# An antibody Fv against a rhodanese domain

The target was a rhodanese domain-containing protein from Eggerthellales.

Target sequence: MAAQIVDAQFVRSHIGKLPIIDVRPAELYDEGHIPTAINVCVADFDRYGAEEADEFSKECRRHAFTEECPIIVYCQVGRHAKQACDLLEAEGYQHLYLYLGSFDDWASDPENPIEK

Starting Fv, numbered sequentially along each chain: VH: QVQLQESGPGLVKPSETLSLTCTVSGGSISSDVYIWGWIRQPPGKGLEWIGSIFHSGSTSYNPSLKSRVTISVDTSKNQFSLKMNSMTAADTAVYYCARLDPSIIYRGRGLFVMSLAYWGQGTLVTVSS VL: QSALTQPPSVSGAPGQRVAISCTGSSANFGPGNFIHWYQQLPRTAPKLLIYGNDQRPSGVPDRFSGSQSGTSASLVITGLQPEDEADYFCQSTDRRLRAKVFGTGTKVTVL

The predicted pose of the binder on its target:
């Protein structure tokens, strides 16, 4: 049940239809994010082990994402979004869409809407 | 409007395999948004979740039934199916197919939940010699 | 697997208020875990009545309301009508079992 890689067109067509999780720091989220995205911040995936993974999972549950719900995950450039998908998969999330191009790709097209 | 219709045998002998099909109309089973489920209800009793499937083939099963249940999808026929092995009298029930829908709840930010929004009419399966 | 516990029956006269409890454990309740309610009229399929603890789908009268606190949820029917005579089931996810679980069911009788 590995995350499925999706592109900007997939994300655009599912705004308002699927949860979109932005795993960037809150400051970047506040400067601009994909419409309807919810910020679920993890400070630094690269430094953290099980304790930080547990905090990420608790934060996701506060946003009421059931394990069955299909979820789009993105970050700035894709690497942290992939790490977030790996953590969510380990917690039993079954239908993950990894927007690998993430916000850099999104923002590179002026036709893509950005919400503040 | 989406409609779901169960089909299959109404009578199954003990130890045999139940095979049911749910035909989806008014919508596509290949949706990236919806999840497809099976639920059963013994006569005069409560509801029991059997399992669910996403159009990719990814499944989730009730742990108490997992060893004898297989759910599958046939996107070319817009159908999903249930197989349940080793049937006993305790498996006599009305079997429902259903669609799980995401819904947004607004409490400052959007929160998503999945609920069983559309149900088939149900089909009675009796396990008897 | 644990079922959510509901009273087997409740009754009321037309126009009265009835309440149906749904109780479970911390595995069935908590942040990010929601209670849904289904109405089952005699000899029909269940119908989604309340989702997300307290949200009504389009077409469900506002005399139906839901709430959740602690390890308990409640469905309240005000202005009870004859057509409300049905079985009512709560449903959540048991996070320990990773399974959907339904309540034991409550028959509402209109006197």
């Amino acid at each position: 049940m590995a995350a499925q890689i999706v592109d900007a067109q997939f994300v655009r067509s599912h705004i308002g239809k699927l949860p979109i999780i932005d795993v960037r720091p809150a400051e970047l989220y506040d400067e601009g994010h994909i419409p309807t995205a919810i910020n679920v911040c993890v400070a630094d995936f690269d430094r953290y082990g099980a304790e930080e993974a547990d905090e990420f999972s608790k934060e996701c549950r506060r946003h009421a994402f059931t394990e069955e719900c299909p979820i789009i995950v993105y970050c700035q450039v894709g690497r942290h979004a992939k790490q977030a998908c790996d953590l969510l998969e380990a917690e039993g999330y079954q239908h993950l869409y990894l927007y690998l191009g993430s916000f850099d790709d999104w923002a590179s097209d002026p036709e893509n809407p950005i919400e503040k | 409007q989406v409609q779901l219709q169960e089909s299959g045998p109404g009578l199954v002998k003990p130890s045999e395999t139940l095979s049911l099909t749910c035909t989806v109309s008014g919508g596509s089973i290949s949706s990236d948004v919806y999840i497809w489920g099976w639920i059963r209800q013994p006569p005069g009793k409560g509801l029991e979740w059997i399992g669910s499937i996403f159009h990719s083939g990814s499944t989730s099963y009730n742990p108490s039934l997992k060893s004898r249940v297989t759910i599958s999808v046939d996107t070319s026929k817009n159908q999903f199916s249930l197989k349940m092995n080793s049937m006993t009298a305790a498996d006599t029930a009305v079997y429902y197919c259903a669609r799980l829908d995401p819904s947004i709840i607004y409490r400052g930010r959007g929160l998503f939940v999945m609920s069983l929004a559309y149900w088939g009419q149900g089909t009675l399966v009796t396990v008897s010699s | 697997q644990s079922a959510l516990t509901q009273p087997p029956s409740v009754s009321g006269a037309p126009g009265q208020r009835v309440a149906i409890s749904c109780t479970g454990s911390s595995a069935n309740f908590g942040p990010g875990n929601f209670i849904h309610w289904y109405q089952q009229l005699p000899r029909t399929a269940p119908k989604l009545l309340i989702y997300g603890n307290d949200q009504r789908p389009s077409g469900v009268p506002d005399r139906f309301s839901g709430s959740q606190s602690g390890t308990s949820a409640s469905l309240v029917i005000t202005g009870l009508q004859p057509e409300d005579e049905a079985d009512y089931f709560c449903q959540s996810t048991d996070r320990r079992l990773r399974a959907k679980v339904f309540g034991t069911g409550t028959k509402v009788t209109v006197l």

All structures and binding outcomes here were predicted computationally, and none was measured in an experiment.

## The light-chain loops and CDR-H3

The first step paired light R95W with light R98H, and computed binding stayed about level. Light W95 removed a positive charge near target R61 and lay against target R61, T66 and E67. Light H98 hydrogen-bonded to target E67, whereas the arginine had bonded to the backbone of target E91. Contacts also came and went elsewhere, so gains and losses may have cancelled. The starting Fv remained the working design.

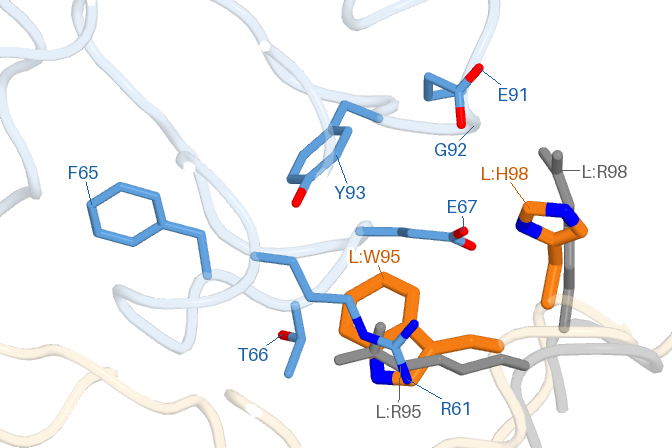
Light R95W and R98H near target R61, E67 and E91, with old side chains gray, new ones orange and target residues blue. Here and below, any dashes link polar atoms that lie close in one sampled model; the text goes by what most predictions agree on, which may be fewer bonds.

Heavy G110F and light F34Y came next and made no appreciable difference to predicted binding. The glycine had only grazed target I38; the phenylalanine rested on it and made a backbone hydrogen bond to target H63. Either ring at light 34 met target A64. Heavy R109 gained a salt bridge to target E59, but heavy L111 lost its contact with target A64. Neither edit was kept.

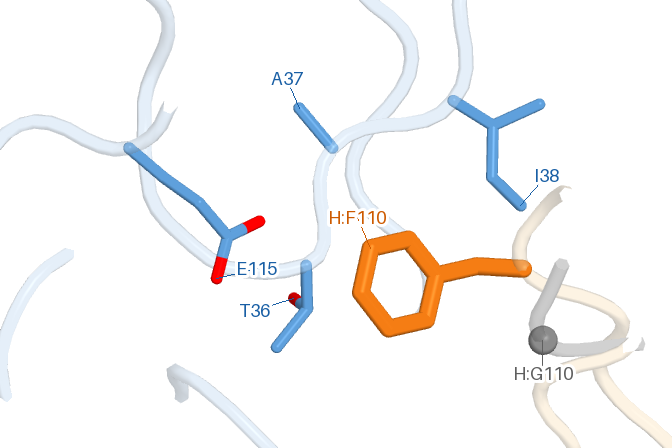
Heavy G110F beside target T36, I38 and E115.

Heavy L100S was computed to be roughly neutral and was set aside. The leucine had only brushed target E68, and the serine made no lasting contact, suggesting that this position contributed little directly.

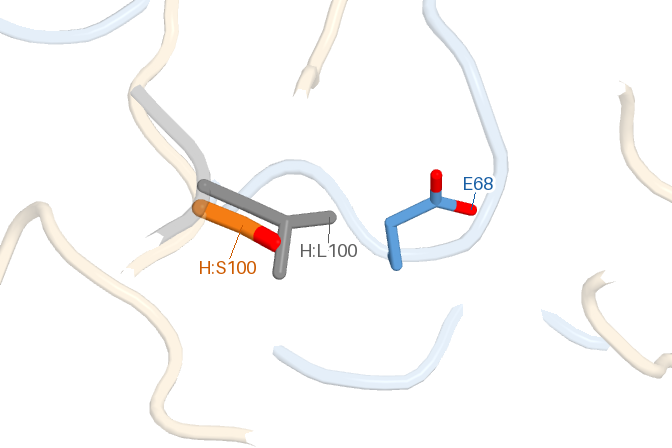
Heavy L100S with target E68.

Combining heavy G110Y with heavy F112M left predicted stability much the same. The tyrosine spread over target T36, I38 and E115, hydrogen-bonding to the glutamate. The methionine preserved the phenylalanine's contacts with target L18, P19 and F65, lost target K17 and added a main-chain hydrogen bond to target H63. A flexible hydrophobic side chain could apparently stand in for the ring, at least alongside this tyrosine. The working design stayed as it was.

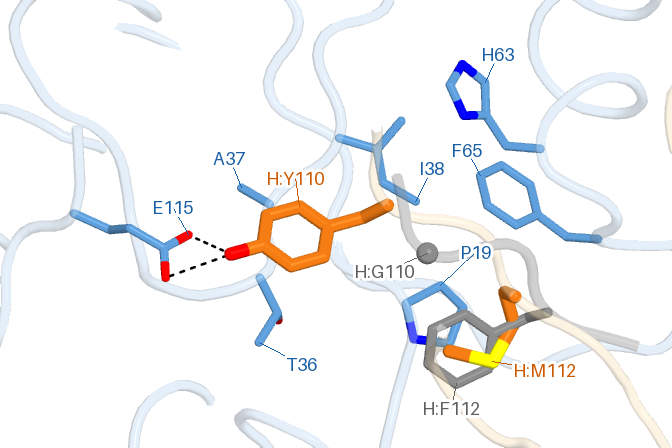
Heavy G110Y and F112M among target P19, I38, H63, F65 and E115.

With heavy G108L, computed binding went up, and the edit entered the working design. Neither glycine nor leucine touched the target consistently. Elsewhere, light R98 gained a salt bridge to target E67, and light G32 lost its backbone hydrogen bond to target R61. These contacts offered no clear explanation, though replacing a glycine may have restricted CDR-H3 to a useful shape.

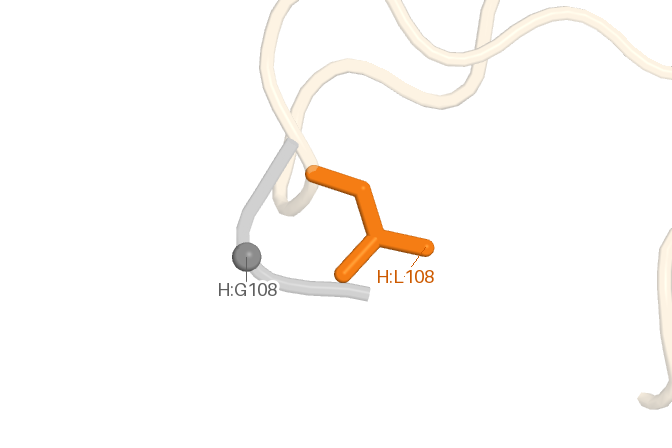
Heavy G108L, with no target residue near enough to be drawn.

## CDR-H2 and the CDR-H3 contact surface

Heavy F54L, in CDR-H2, gave a poorer predicted binder and was dropped. The phenylalanine had covered target P70 and H95, while leucine reached only the histidine. Heavy I35 also came away from target E68. A broad aromatic face probably fitted the proline and histidine rings better than a branched side chain did.

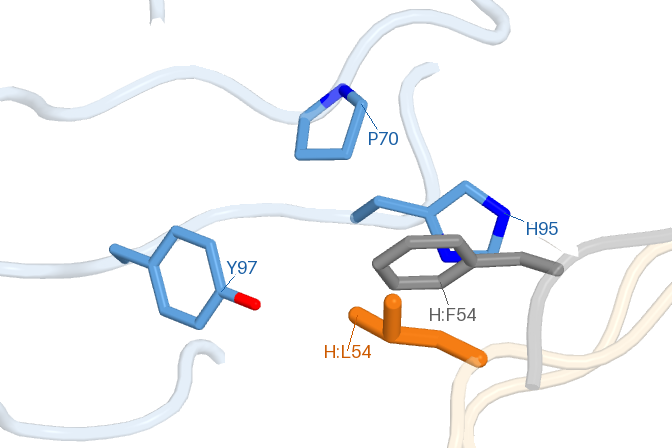
Heavy F54L facing target P70, H95 and Y97.

The next step, heavy R109I, was predicted to destabilize the complex, so the arginine stayed. It had skimmed target H33, T36 and I38, and the isoleucine made similarly faint contact with target I38 and H63. Light P31 lost its packing against target R62, hinting at an indirect effect, but the local contacts did not explain the decline.

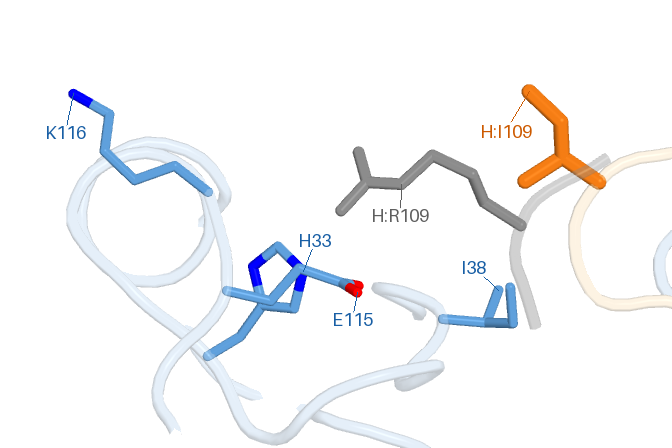
Heavy R109I near target H33, I38 and E115.

Heavy F112L sent computed binding down sharply and was rejected. The ring had lain along target G16, K17, L18 and P19. With leucine, the Fv could not be placed reliably, leaving no new contacts to interpret. Since methionine had been tolerated in a paired step, this site may have needed reach or shape as well as hydrophobicity.

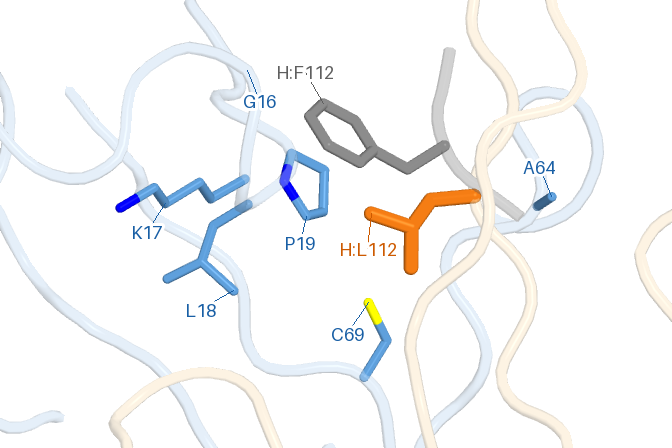
Heavy F112L with target G16, K17, L18 and P19.

Heavy M114R was computed to be favorable and was carried forward. Arginine lay against target C69 just as methionine had, while heavy D32 lost a backbone hydrogen bond to target Y97, so the contacts did not account for the gain. A positive charge might have suited the neighborhood of target E67 and E68, although no new salt bridge appeared.

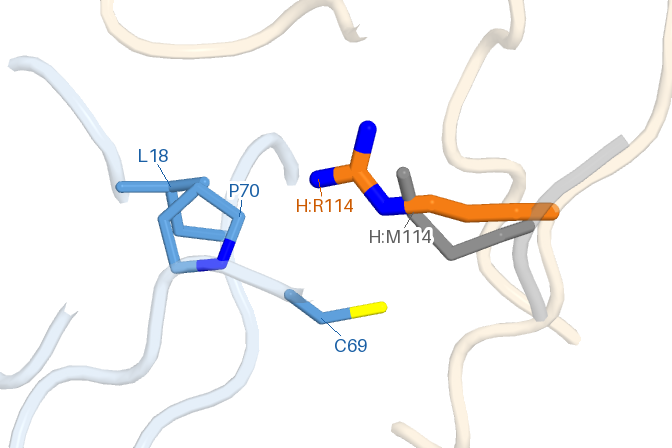
Heavy M114R beside target L18, C69 and P70.

Together, heavy G110N and light K100H produced a better predicted binder, which became the working design. The asparagine settled against target T36 and I38, which glycine had scarcely reached. Light H100 replaced the lysine's salt bridge to target E68 with a hydrogen bond. Neither edit was tested alone, so neither could take the credit. Aromatic residues at heavy 110 had also reached target I38 in pairs that brought no gain, so added contact alone seemed an incomplete explanation.

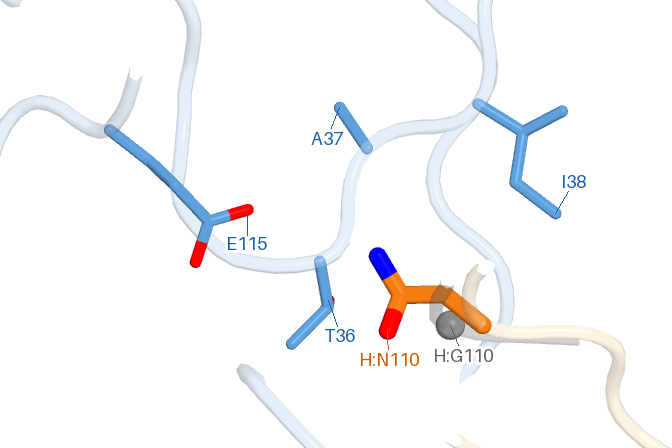
Heavy G110N next to target T36, A37 and I38.

## CDR-H1 and the middle of CDR-H3

Heavy V33D was predicted to destabilize the complex severely and was discarded. The valine had made a hydrophobic contact with target L18. With aspartate, the Fv sat differently on the target, and the new side chain hydrogen-bonded to target Q9. The cost of stripping water from a carboxylate beside a leucine plausibly disfavored the original arrangement.

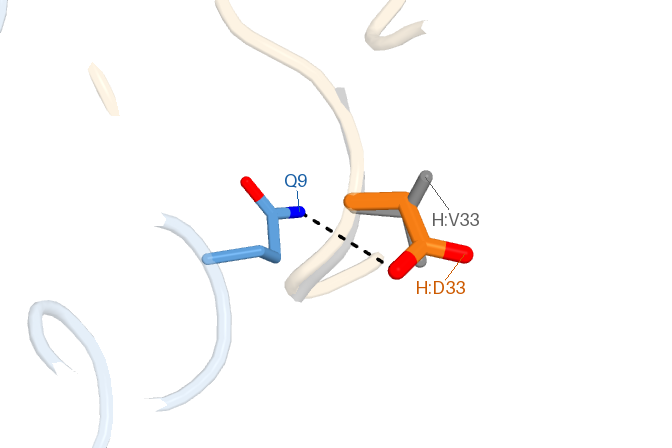
Heavy V33D near target Q9, with the old binder superimposed on the new pose.

After heavy L111T, computed binding rose, and the threonine joined the working design. Both side chains rested against target H63, but neighboring heavy N110 now hydrogen-bonded to the backbone of target T36. The smaller, beta-branched residue may have adjusted the loop so that the asparagine could make this bond.

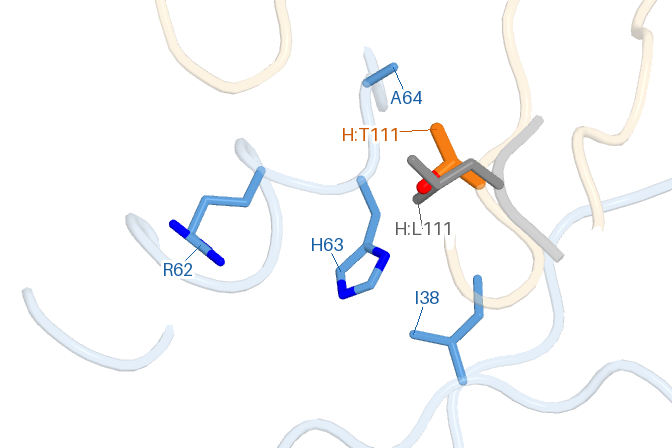
Heavy L111T among target I38, R62, H63 and A64.

The pairing of heavy I35Y and heavy F112Y was computed to be strongly unfavorable and was not adopted. Heavy I35 had touched target E68 and C69; its replacement met target E68, P70 and H95, with hydrogen bonds to the glutamate's backbone and to the histidine. Heavy Y112 retained the phenylalanine's contacts, reached target F65 and bonded to the backbones of target L18 and H63. Meanwhile, heavy R114 lost contact with target C69. Crowding or the burial of hydroxyl groups may have outweighed the new bonds, but the two edits' effects could not be separated.

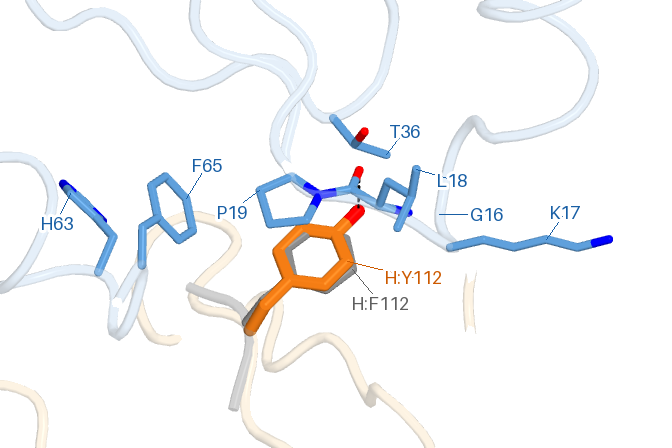
Heavy F112Y with target L18, P19, H63 and F65.

## CDR-H2 around target H95, together with CDR-H3

A step combining heavy F54V with heavy T111L yielded a far poorer predicted binder, and both edits were dropped. Valine, like leucine before it at heavy 54, kept target H95 but lost target P70. Heavy L111 still met target H63, though it reversed an edit that had helped. Both changes could therefore have contributed.

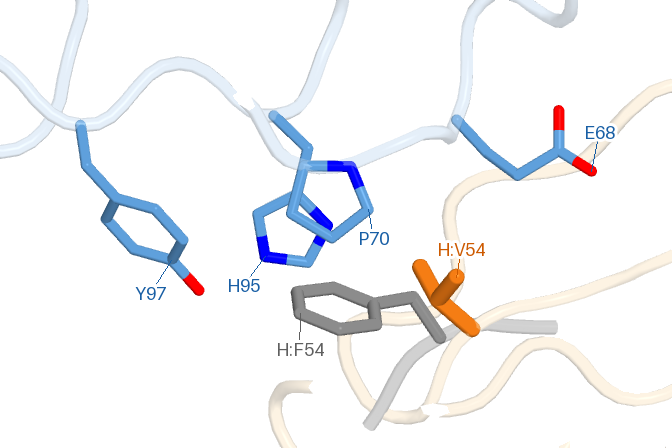
Heavy F54V opposite target P70, H95 and Y97.

With heavy S58F and heavy Y106V, computed binding fell steeply, and the working design was left unchanged. The serine had made only glancing contact with target Q94 and H95, as had the tyrosine with target T36. The edited Fv had no dependable placement on the target. Extra bulk in CDR-H2 or lost support within CDR-H3 could have been responsible, but the cause remained unresolved.

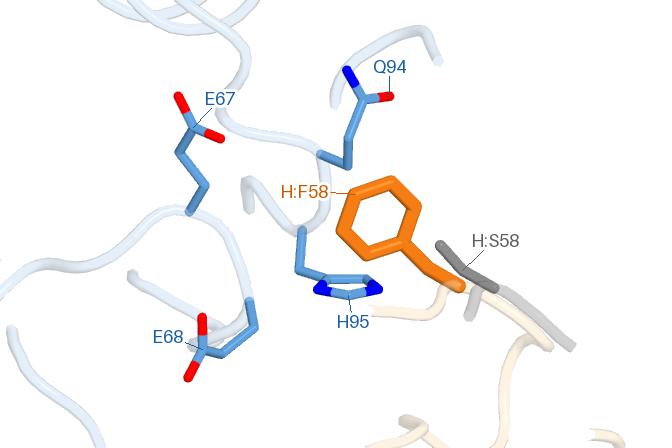
Heavy S58F near target E68, Q94 and H95.

## The whole interface

The best design overall carried heavy G108L, G110N, L111T and M114R with light K100H. It was a far better predicted binder than the starting Fv, and its interface was modelled with confidence.

Final sequence: VH: QVQLQESGPGLVKPSETLSLTCTVSGGSISSDVYIWGWIRQPPGKGLEWIGSIFHSGSTSYNPSLKSRVTISVDTSKNQFSLKMNSMTAADTAVYYCARLDPSIIYRLRNTFVRSLAYWGQGTLVTVSS VL: QSALTQPPSVSGAPGQRVAISCTGSSANFGPGNFIHWYQQLPRTAPKLLIYGNDQRPSGVPDRFSGSQSGTSASLVITGLQPEDEADYFCQSTDRRLRAHVFGTGTKVTVL

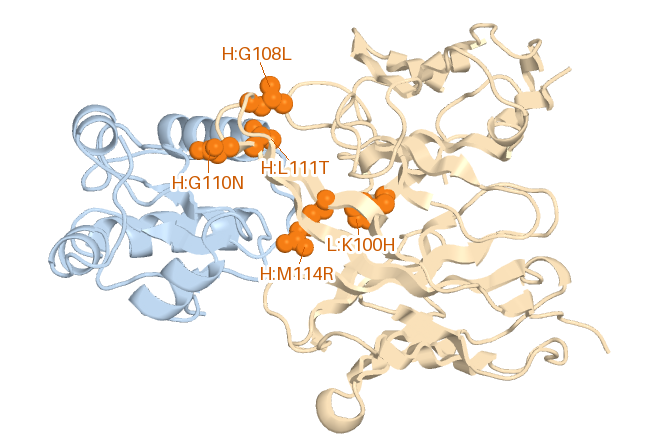
The final complex, with the target pale blue, the binder pale orange and side chains that differ from the start as orange spheres.

Against this target, the predictions favored phenylalanine at heavy 112, along target G16 to P19, and at heavy 54, over target P70 and H95. They preferred nonpolar valine to aspartate at heavy 33, near target K17 and L18. In CDR-H3 they favored a small threonine at heavy 111 against target H63, a long, basic arginine at heavy 114 against target C69, and, with little direct contact, leucine at heavy 108 and arginine at heavy 109. The polar residues heavy N110 and light H100 were favored as a pair, and ended up hydrogen-bonded to the target's T36 backbone and E68, respectively. Heavy D32 on target F10 and Y97, and light R98 on target E67, also formed part of the modelled interface.

The predictions argued against replacing either phenylalanine with a shorter, branched side chain, putting an acid at heavy 33, or introducing tyrosines together at heavy 35 and 112. Extra contacts alone were a poor guide, since the edits that raised computed binding largely preserved the existing packing while changing the chemistry around it.